# Fitting a nanobody to a pyridoxamine 5'-phosphate oxidase domain protein

The target is a pyridoxamine 5'-phosphate oxidase N-terminal domain-containing protein from Actinomycetes, possibly just one domain of it. The site spans helices, strands and loops.

Target sequence: MADDTYDPRTLIADSSLGILATIRANGLPQLSPVTTVYDRDADTVLVSMTAGRAKTVNLRRDPRAAVEFTSADGYTWATAEGAVTLTGPGTEPDGPEVDALVEYYRRGAGEHPDWDEYRSVMVSDRRVLMTLHIERVYGEKLR

Starting nanobody (VHH): QVQLQESGGGLVQAGGSLRLSCAASGNTFRYDSSGWYRQAPGKEREFVAAIFLFGTTVYADSVKGRFTISRDNAKNTVYLQMNSLKPEDTAVYYCASDDGRYWGQGTQVTVSS

Structure prediction before any mutation:
Amino acid sequence: MADDTYDPRTLIADSSLGILATIRANGLPQLSPVTTVYDRDADTVLVSMTAGRAKTVNLRRDPRAAVEFTSADGYTWATAEGAVTLTGPGTEPDGPEVDALVEYYRRGAGEHPDWDEYRSVMVSDRRVLMTLHIERVYGEKLR
Amino acid sequence: QVQLQESGGGLVQAGGSLRLSCAASGNTFRYDSSGWYRQAPGKEREFVAAIFLFGTTVYADSVKGRFTISRDNAKNTVYLQMNSLKPEDTAVYYCASDDGRYWGQGTQVTVSS
């Protein structure tokens, strides 16, 4: 009898939309939808965000976070939680901070039709790459 | 400076179709999420549809199956195809980018019975 046929990492790997939970200064959660890339080899979840957003400010203060994923029918879900590192914002389009955002996009969407424009926009938008280092994964398949 | 400009609104009979467009001047939709919202007179602005960076779409229940959001990255434009329109779809439709950081000025859609 197979008691645990569901692996929550499967849903995480198959998803590109999750709900990120960060911790506000007052201790309440702040939740927002984010576009994710799962790196199975590193066991990390990658998210691009701008430096001035509430989620980014929260993560600089308190790096504890979780990302929740739910299937389209609502009966399968997974949560990844752990500590976050933030890379950027970079000031050089060809610098390592922007290189990391290029790799995030390449893994999630493939080749960008204009990488020079992409790199320039990452600098002007003050884009930051969030890396969630997964410490715990849990979830259920209810049907 | 990012500017979003909607077009394609107008008057249409119930059961008809319209296609809304939203063009960005300084922001490209292929770098962030984008969406459509609407506001009827005397009501709060409500979510209609979103398309996320890698193409995942989400719809309000009231428009599922009738409306389709899409994106043309080459033209830096997001579309809302509206089919089987009903009088309750009458509203000003707003394009938004980056989870509501940037908004267009809106385009009126009026559905007559």
């Amino acid at each position: 009898m197979a008691d645990d046929t569901y692996d929550p990492r499967t849903l995480i790997a198959d998803s590109s939309l999750g709900i990120l939970a960060t911790i506000r200064a007052n201790g309440l959660p702040q939740l927002s939808p984010v576009t994710t890339v799962y790196d199975r080899d590193a066991d990390t979840v990658l998210v691009s965000m701008t430096a001035g957003r509430a989620k980014t400010v929260n993560l600089r203060r308190d790096p504890r976070a979780a990302v929740e994923f739910t299937s389209a029918d609502g009966y399968t879900w997974a949560t990844a939680e752990g500590a976050v590192t933030l890379t950027g914002p970079g000031t050089e389009p060809d610098g390592p901070e922007v290189d990391a955002l290029v790799e995030y996009y390449r893994r999630g969407a493939g080749e960008h039709p204009d990488w020079d424009e992409y790199r320039s926009v990452m600098v002007s938008d003050r884009r930051v790459l969030m890396t969630l280092h997964i410490e715990r994964v849990y979830g259920e398949k209810l049907r | 400076q990012v500017q979003l400009q909607e077009s394609g609104g107008g008057l249409v009979q119930a059961g008809g179709s319209l296609r809304l467009s939203c063009a960005a001047s300084g922001n490209t939709f292929r770098y962030d999420s984008s969406g459509w919202y609407r506001q009827a007179p005397g009501k709060e602005r409500e979510f209609v549809a979103a398309i996320f960076l890698f193409g995942t779409t989400v719809y309000a229940d009231s428009v599922k199956g009738r409306f389709t959001i899409s994106r043309d990255n080459a033209k830096n434009t997001v579309y809302l195809q509206m089919n089987s329109l009903k009088p309750e779809d009458t509203a000003v439709y707003y394009c938004a980018s980056d989870d509501g950081r940037y908004w267009g000025q809106g385009t009126q859609v009026t559905v007559s019975s």

The structures here are predicted, and every effect on binding is judged from the computed interface rather than measured. Numbering is sequential along each chain, not an antibody scheme. Substitutions are always in the nanobody, and each candidate is built from and compared with the best design so far, called the reference.

## CDR2 and the flanking loops

The first candidate is D32->E/F52->K. In CDR1, D32 forms a salt bridge with target R127, while F52 in CDR2 rests against target L17 and P33. The pair ranks far lower, and the nanobody cannot be placed reliably. Putting a charge against a nonpolar patch is a plausible cause, though the two effects cannot be separated.

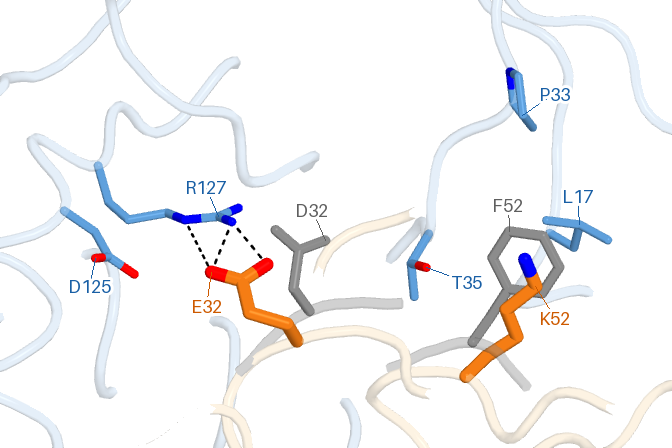
D32->E/F52->K near target L17, P33 and R127, with old side chains gray, new ones orange and target residues blue. Only one of the repeated predictions is pictured each time, with dashes for its possible hydrogen bonds; some don't hold up in repeat predictions, and the text doesn't count them.

F54->D replaces a ring that lies among target S16, T35, V37, Y104, Y105, G108 and A109. It is predicted to be severely damaging, with no dependable bound arrangement. A carboxylate probably pays heavily to shed water here, and it covers less surface.

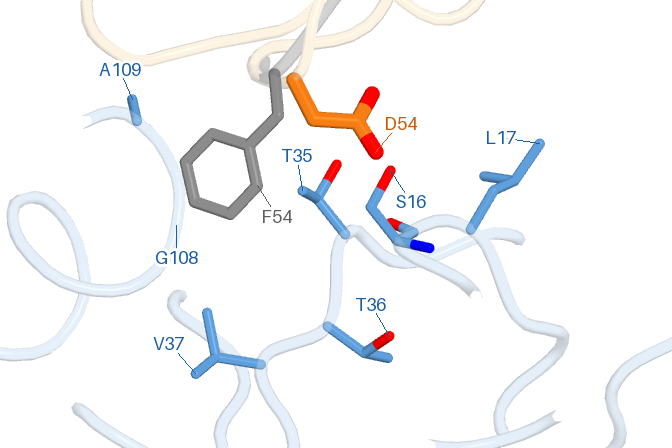
F54->D laid onto the reference pose, beside target T35, V37, G108 and A109.

Nearby, nanobody T56 hydrogen-bonds to target S16 and touches L17. T56->I is disfavored by the calculation. Isoleucine contacts both residues but lacks the hydroxyl, a loss that may outweigh a new hydrogen bond between nanobody N27 and target E117.

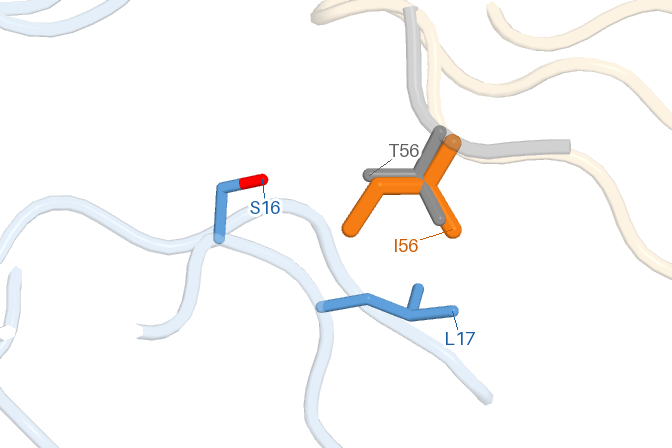
T56->I beside target S16 and L17.

In CDR3, D99->Y changes a residue that only grazes target R53. This candidate ranks far below the reference. The tyrosine reaches target P33, while nanobody F52 loses P33 and T56 loses target L17, suggesting that the new ring displaces CDR2.

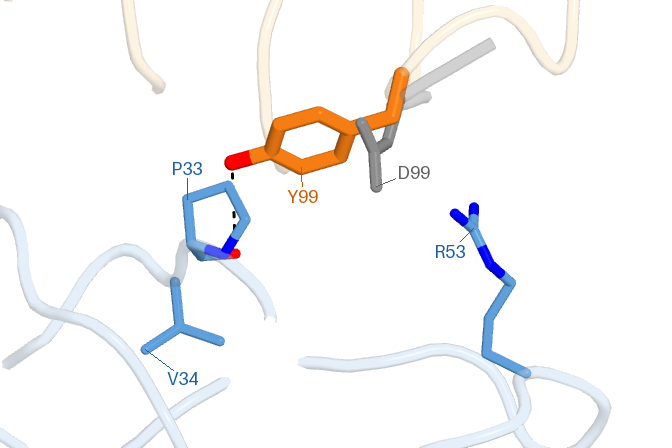
D99->Y with target P33, V34 and R53.

## CDR1, CDR2 and the target helices

R30->Y/Y31->I/F52->G/F54->N changes both CDR2 phenylalanines along with CDR1. There, R30 forms a salt bridge with target E117, and Y31 hydrogen-bonds to target H112 and E117 while also leaning on Y118 and V121. The set is predicted to impair binding greatly and yields no trustworthy placement. Stripping so much aromatic contact is the likely problem.

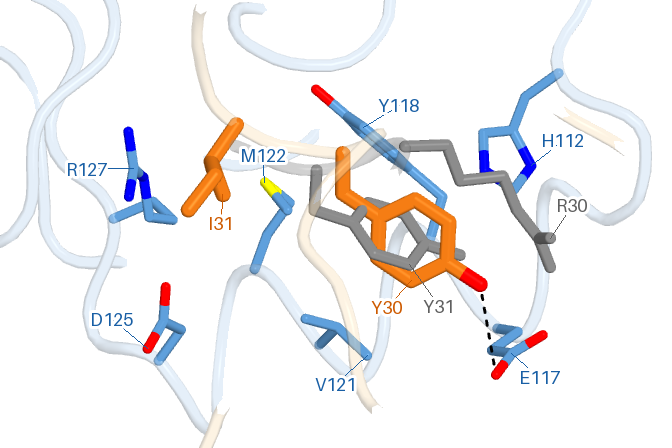
Y31->I and R30->Y near target H112, E117, Y118 and V121.

R30->S/Y31->M/F54->I/D99->P alters the same CDR1 contacts, the F54 ring and the aspartate near target R53. The calculation strongly disfavors it, and the binding geometry is uncertain. Methionine and isoleucine are hydrophobic, so shape may matter too, but no single substitution can be blamed.

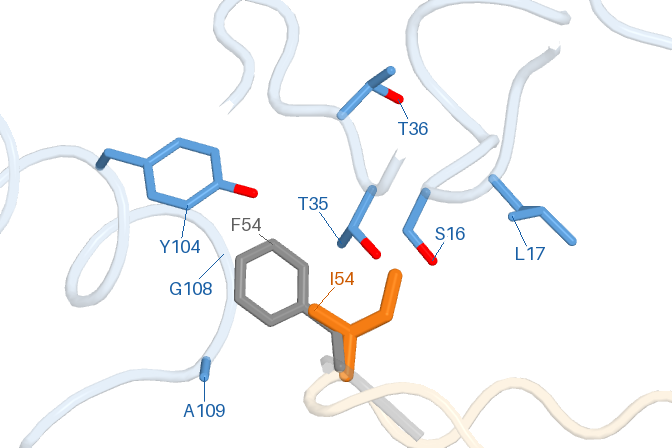
F54->I laid onto the reference pose, near target T35, Y104, G108 and A109.

F54->P changes only the ring lying between the target's T35 strand and Y104 helix. It ranks much lower, without a reliable model of the complex. Proline probably cannot span that space, and it may also distort the loop.

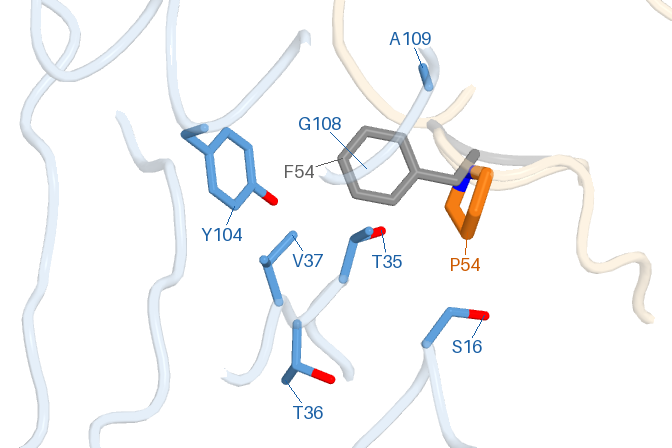
F54->P among target T35, V37, Y104 and A109.

R30->E reverses the charge of the residue paired with target E117. It is predicted to improve binding and becomes the reference. E30 hydrogen-bonds to target Y105 and H112, and the nanobody's Y31 backbone gains a hydrogen bond to target R127, although D98 in CDR3 loses its salt bridge to that arginine. The new hydrogen bonds may be worth more than the lost ion pairs.

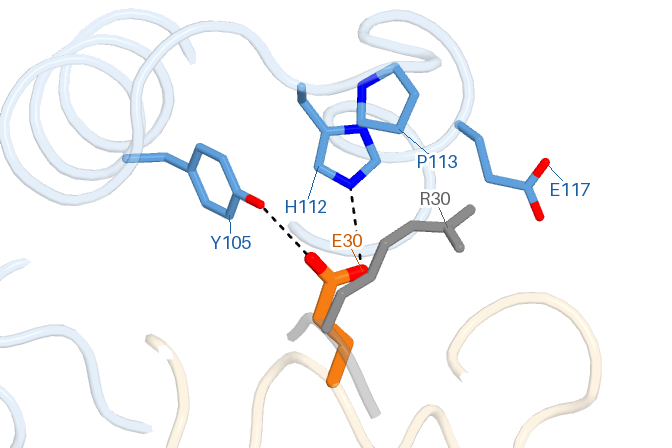
R30->E with target Y105, H112 and E117.

In F29->L/L53->E, F29 has no steady target contact, while L53 sits against target T35 and Y104. The pair ranks higher, and both substitutions are carried forward. E53 keeps those contacts and adds a hydrogen bond to target Y104. Nanobody Y31 now touches target Y105, and R101 meets target R53. Nanobody E30 loses its bond to target H112, while D32 is no longer close to the like charge of target D125. Glutamate may suit this spot by combining a nonpolar stem with a polar tip, though L29 could contribute by reshaping CDR1.

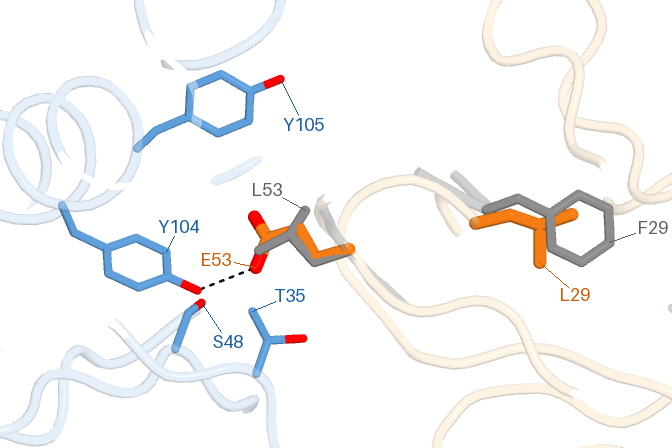
L53->E and F29->L, with target T35, S48, Y104 and Y105.

## CDR3 and the target's basic residues

E53->Y/F54->S/D98->W/D99->W replaces the CDR2 pair lying against target T35 and Y104, plus two aspartates. In the reference, D98 forms a salt bridge with target R53, and D99 one with target K55. The combination is predicted to be highly damaging, leaving no credible bound arrangement. Lost charge pairing, added bulk and removal of the F54 ring could all contribute.

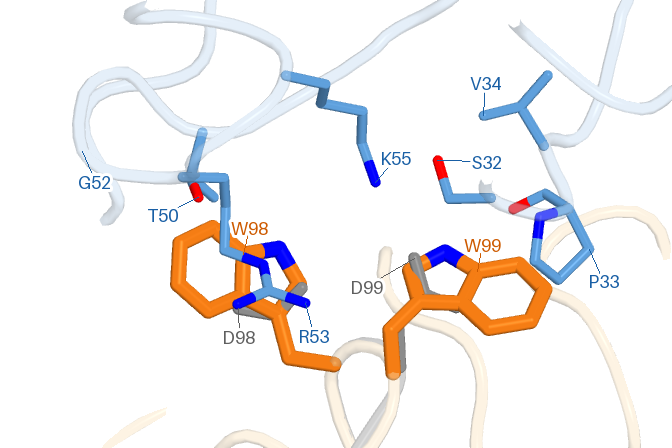
D98->W and D99->W laid onto the reference pose, near target T50, R53 and K55.

D32->T/T56->I/G100->A/R101->Y spans all three loops. D32 pairs with target R127, T56 bonds to target S16, G100 has no steady contact, and R101 lies against the similarly charged target R53. The calculation favors this candidate, making it the reference.

Y101 keeps the contact with target R53 without the repulsion, a plausible benefit. T32 only brushes target R127, I56 touches target S16 and L17, and A100 has no steady partner. Nanobody T28 gains hydrogen bonds to target D125, and Y102 gains one to target R53 as D98 loses its backbone bond there. Since T56->I ranked lower alone in the starting design, it may simply be riding along.

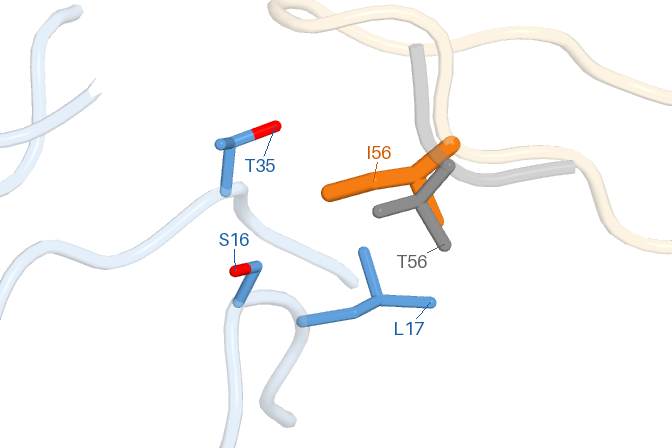
T56->I beside target S16, L17 and T35.

D98->G/Y102->E changes two partners of target R53: D98 forms a salt bridge with it and also bonds to target T50, while Y102 lies against it and hydrogen-bonds. The candidate ranks lower. G98 makes a backbone hydrogen bond to the arginine, but E102 finds no steady contact, and nanobody D99 trades its salt bridge with target K55 for a hydrogen bond to T50. Apparently the position of the negative charge matters.

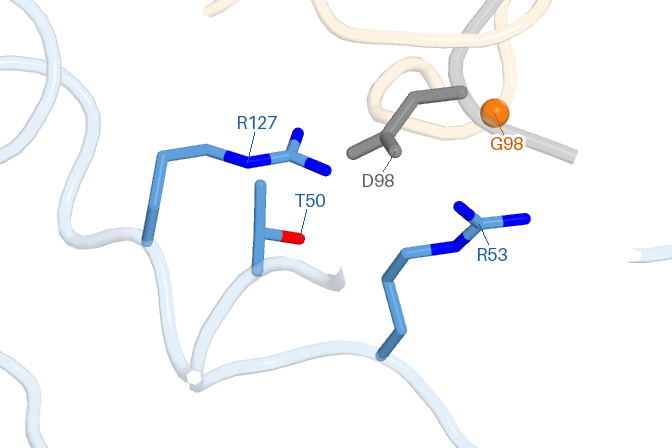
D98->G with target T50, R53 and R127.

## CDR2 along the target's strands

F52->V puts a smaller hydrophobic residue in place of the ring on target L17 and P33. It is predicted to impair binding. Valine only skims target L17 and T35, and seems too short to cover the patch.

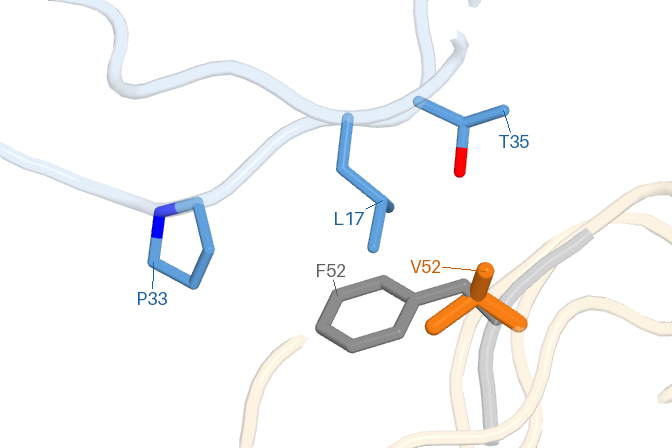
F52->V near target L17, P33 and T35.

N27->S/T32->V/F52->Y/F54->Y changes two light contacts, with target D125 and R127 respectively, and adds a hydroxyl to each CDR2 ring. The set is disfavored by the calculation. S27 and V32 remain marginal, and Y52 retains target L17 and P33. Y54, however, loses target V37, Y104 and Y105, and nanobody E53 no longer rests against Y104. This points to a poor fit for the hydroxyl at position 54, without isolating it.

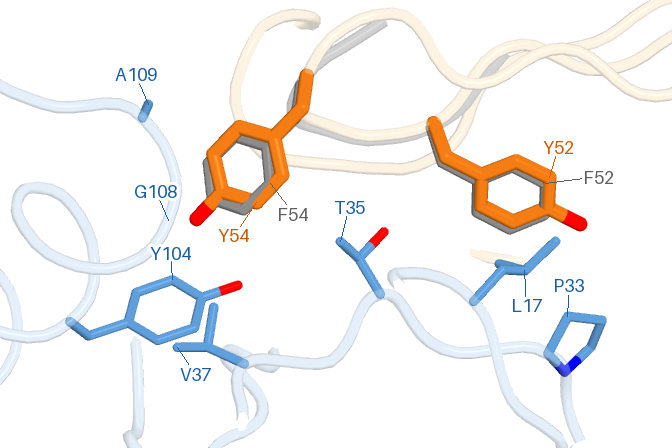
F54->Y and F52->Y with target L17, P33, V37 and Y104.

F54->V/Y101->D replaces the ring between the target's strand and helix, and the tyrosine on target R53. The result ranks far lower. V54 reaches only target T35, and E53 again loses its packing against target Y104. Nanobody D101 and D99 form salt bridges with target R53, while Y102 lets go of it. The extra ion pairs apparently cannot make up for the lost aromatic contacts.

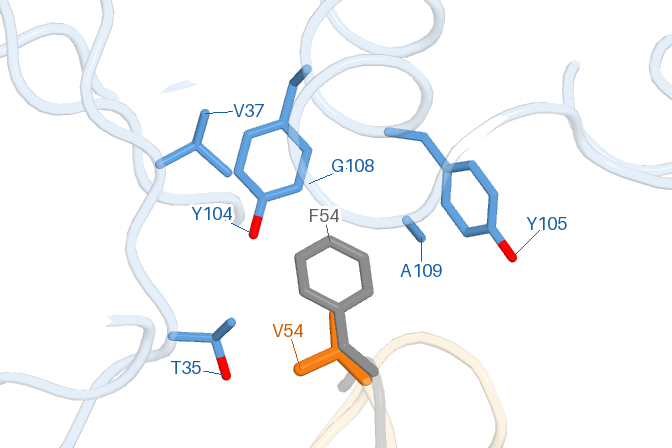
F54->V among target T35, V37, Y104, Y105 and A109.

F52->P exchanges the ring covering target L17 and P33 for proline. The predicted damage is large. P52 touches only target T35, and nanobody I56 loses target S16 and L17. Meanwhile F54 gains a backbone hydrogen bond to target S16, and D98 a salt bridge to target R127. Proline probably shifts the loop as well as uncovering the patch.

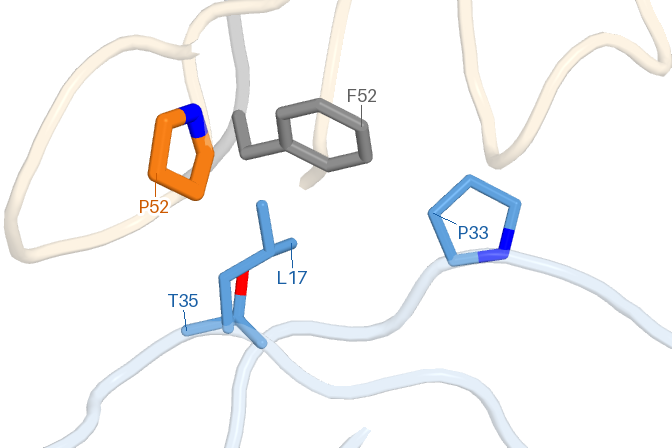
F52->P near target L17, P33 and T35.

## The whole interface

The best design carries F29->L/R30->E/D32->T/L53->E/T56->I/G100->A/R101->Y. It ranks far above the start, and its interface is predicted with confidence.

Final sequence: QVQLQESGGGLVQAGGSLRLSCAASGNTLEYTSSGWYRQAPGKEREFVAAIFEFGITVYADSVKGRFTISRDNAKNTVYLQMNSLKPEDTAVYYCASDDAYYWGQGTQVTVSS

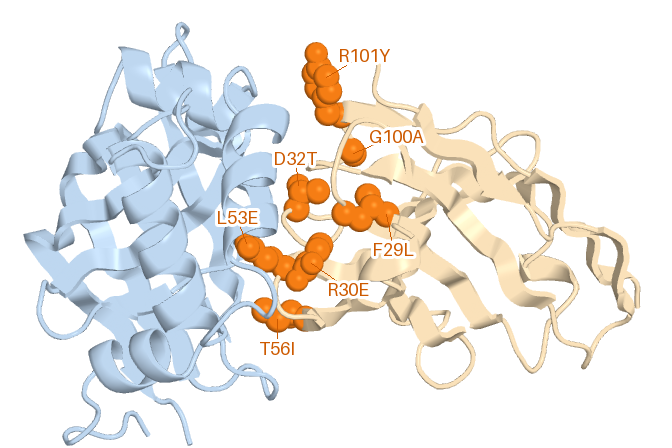
The final complex, with the target pale blue, the nanobody pale orange and side chains that differ from the start as orange spheres.

The predictions favor two phenylalanines in CDR2: F54 among target T35, V37, Y104, Y105, G108 and A109, and F52 over target L17 and P33. Every candidate that changes either ranks lower. Between them, E53 offers both packing and a hydrogen bond to target Y104.

In CDR1, the favored arrangement has Y31 against target Y105, H112, Y118, V121 and M122, with hydrogen bonds from E30 to target Y105 and from T28 to target D125. Of the retained substitutions, only R30->E is shown to be favored alone. In CDR3, the predictions favor acidic D98 and D99 facing target R53 and K55, with neutral aromatic Y101 and Y102 around that arginine.

They argue against small or charged residues or proline at nanobody positions 52 and 54, and against a bulky ring at 99. Less directly, they also discourage removing the acid at 98 or placing a positive charge beside target R53.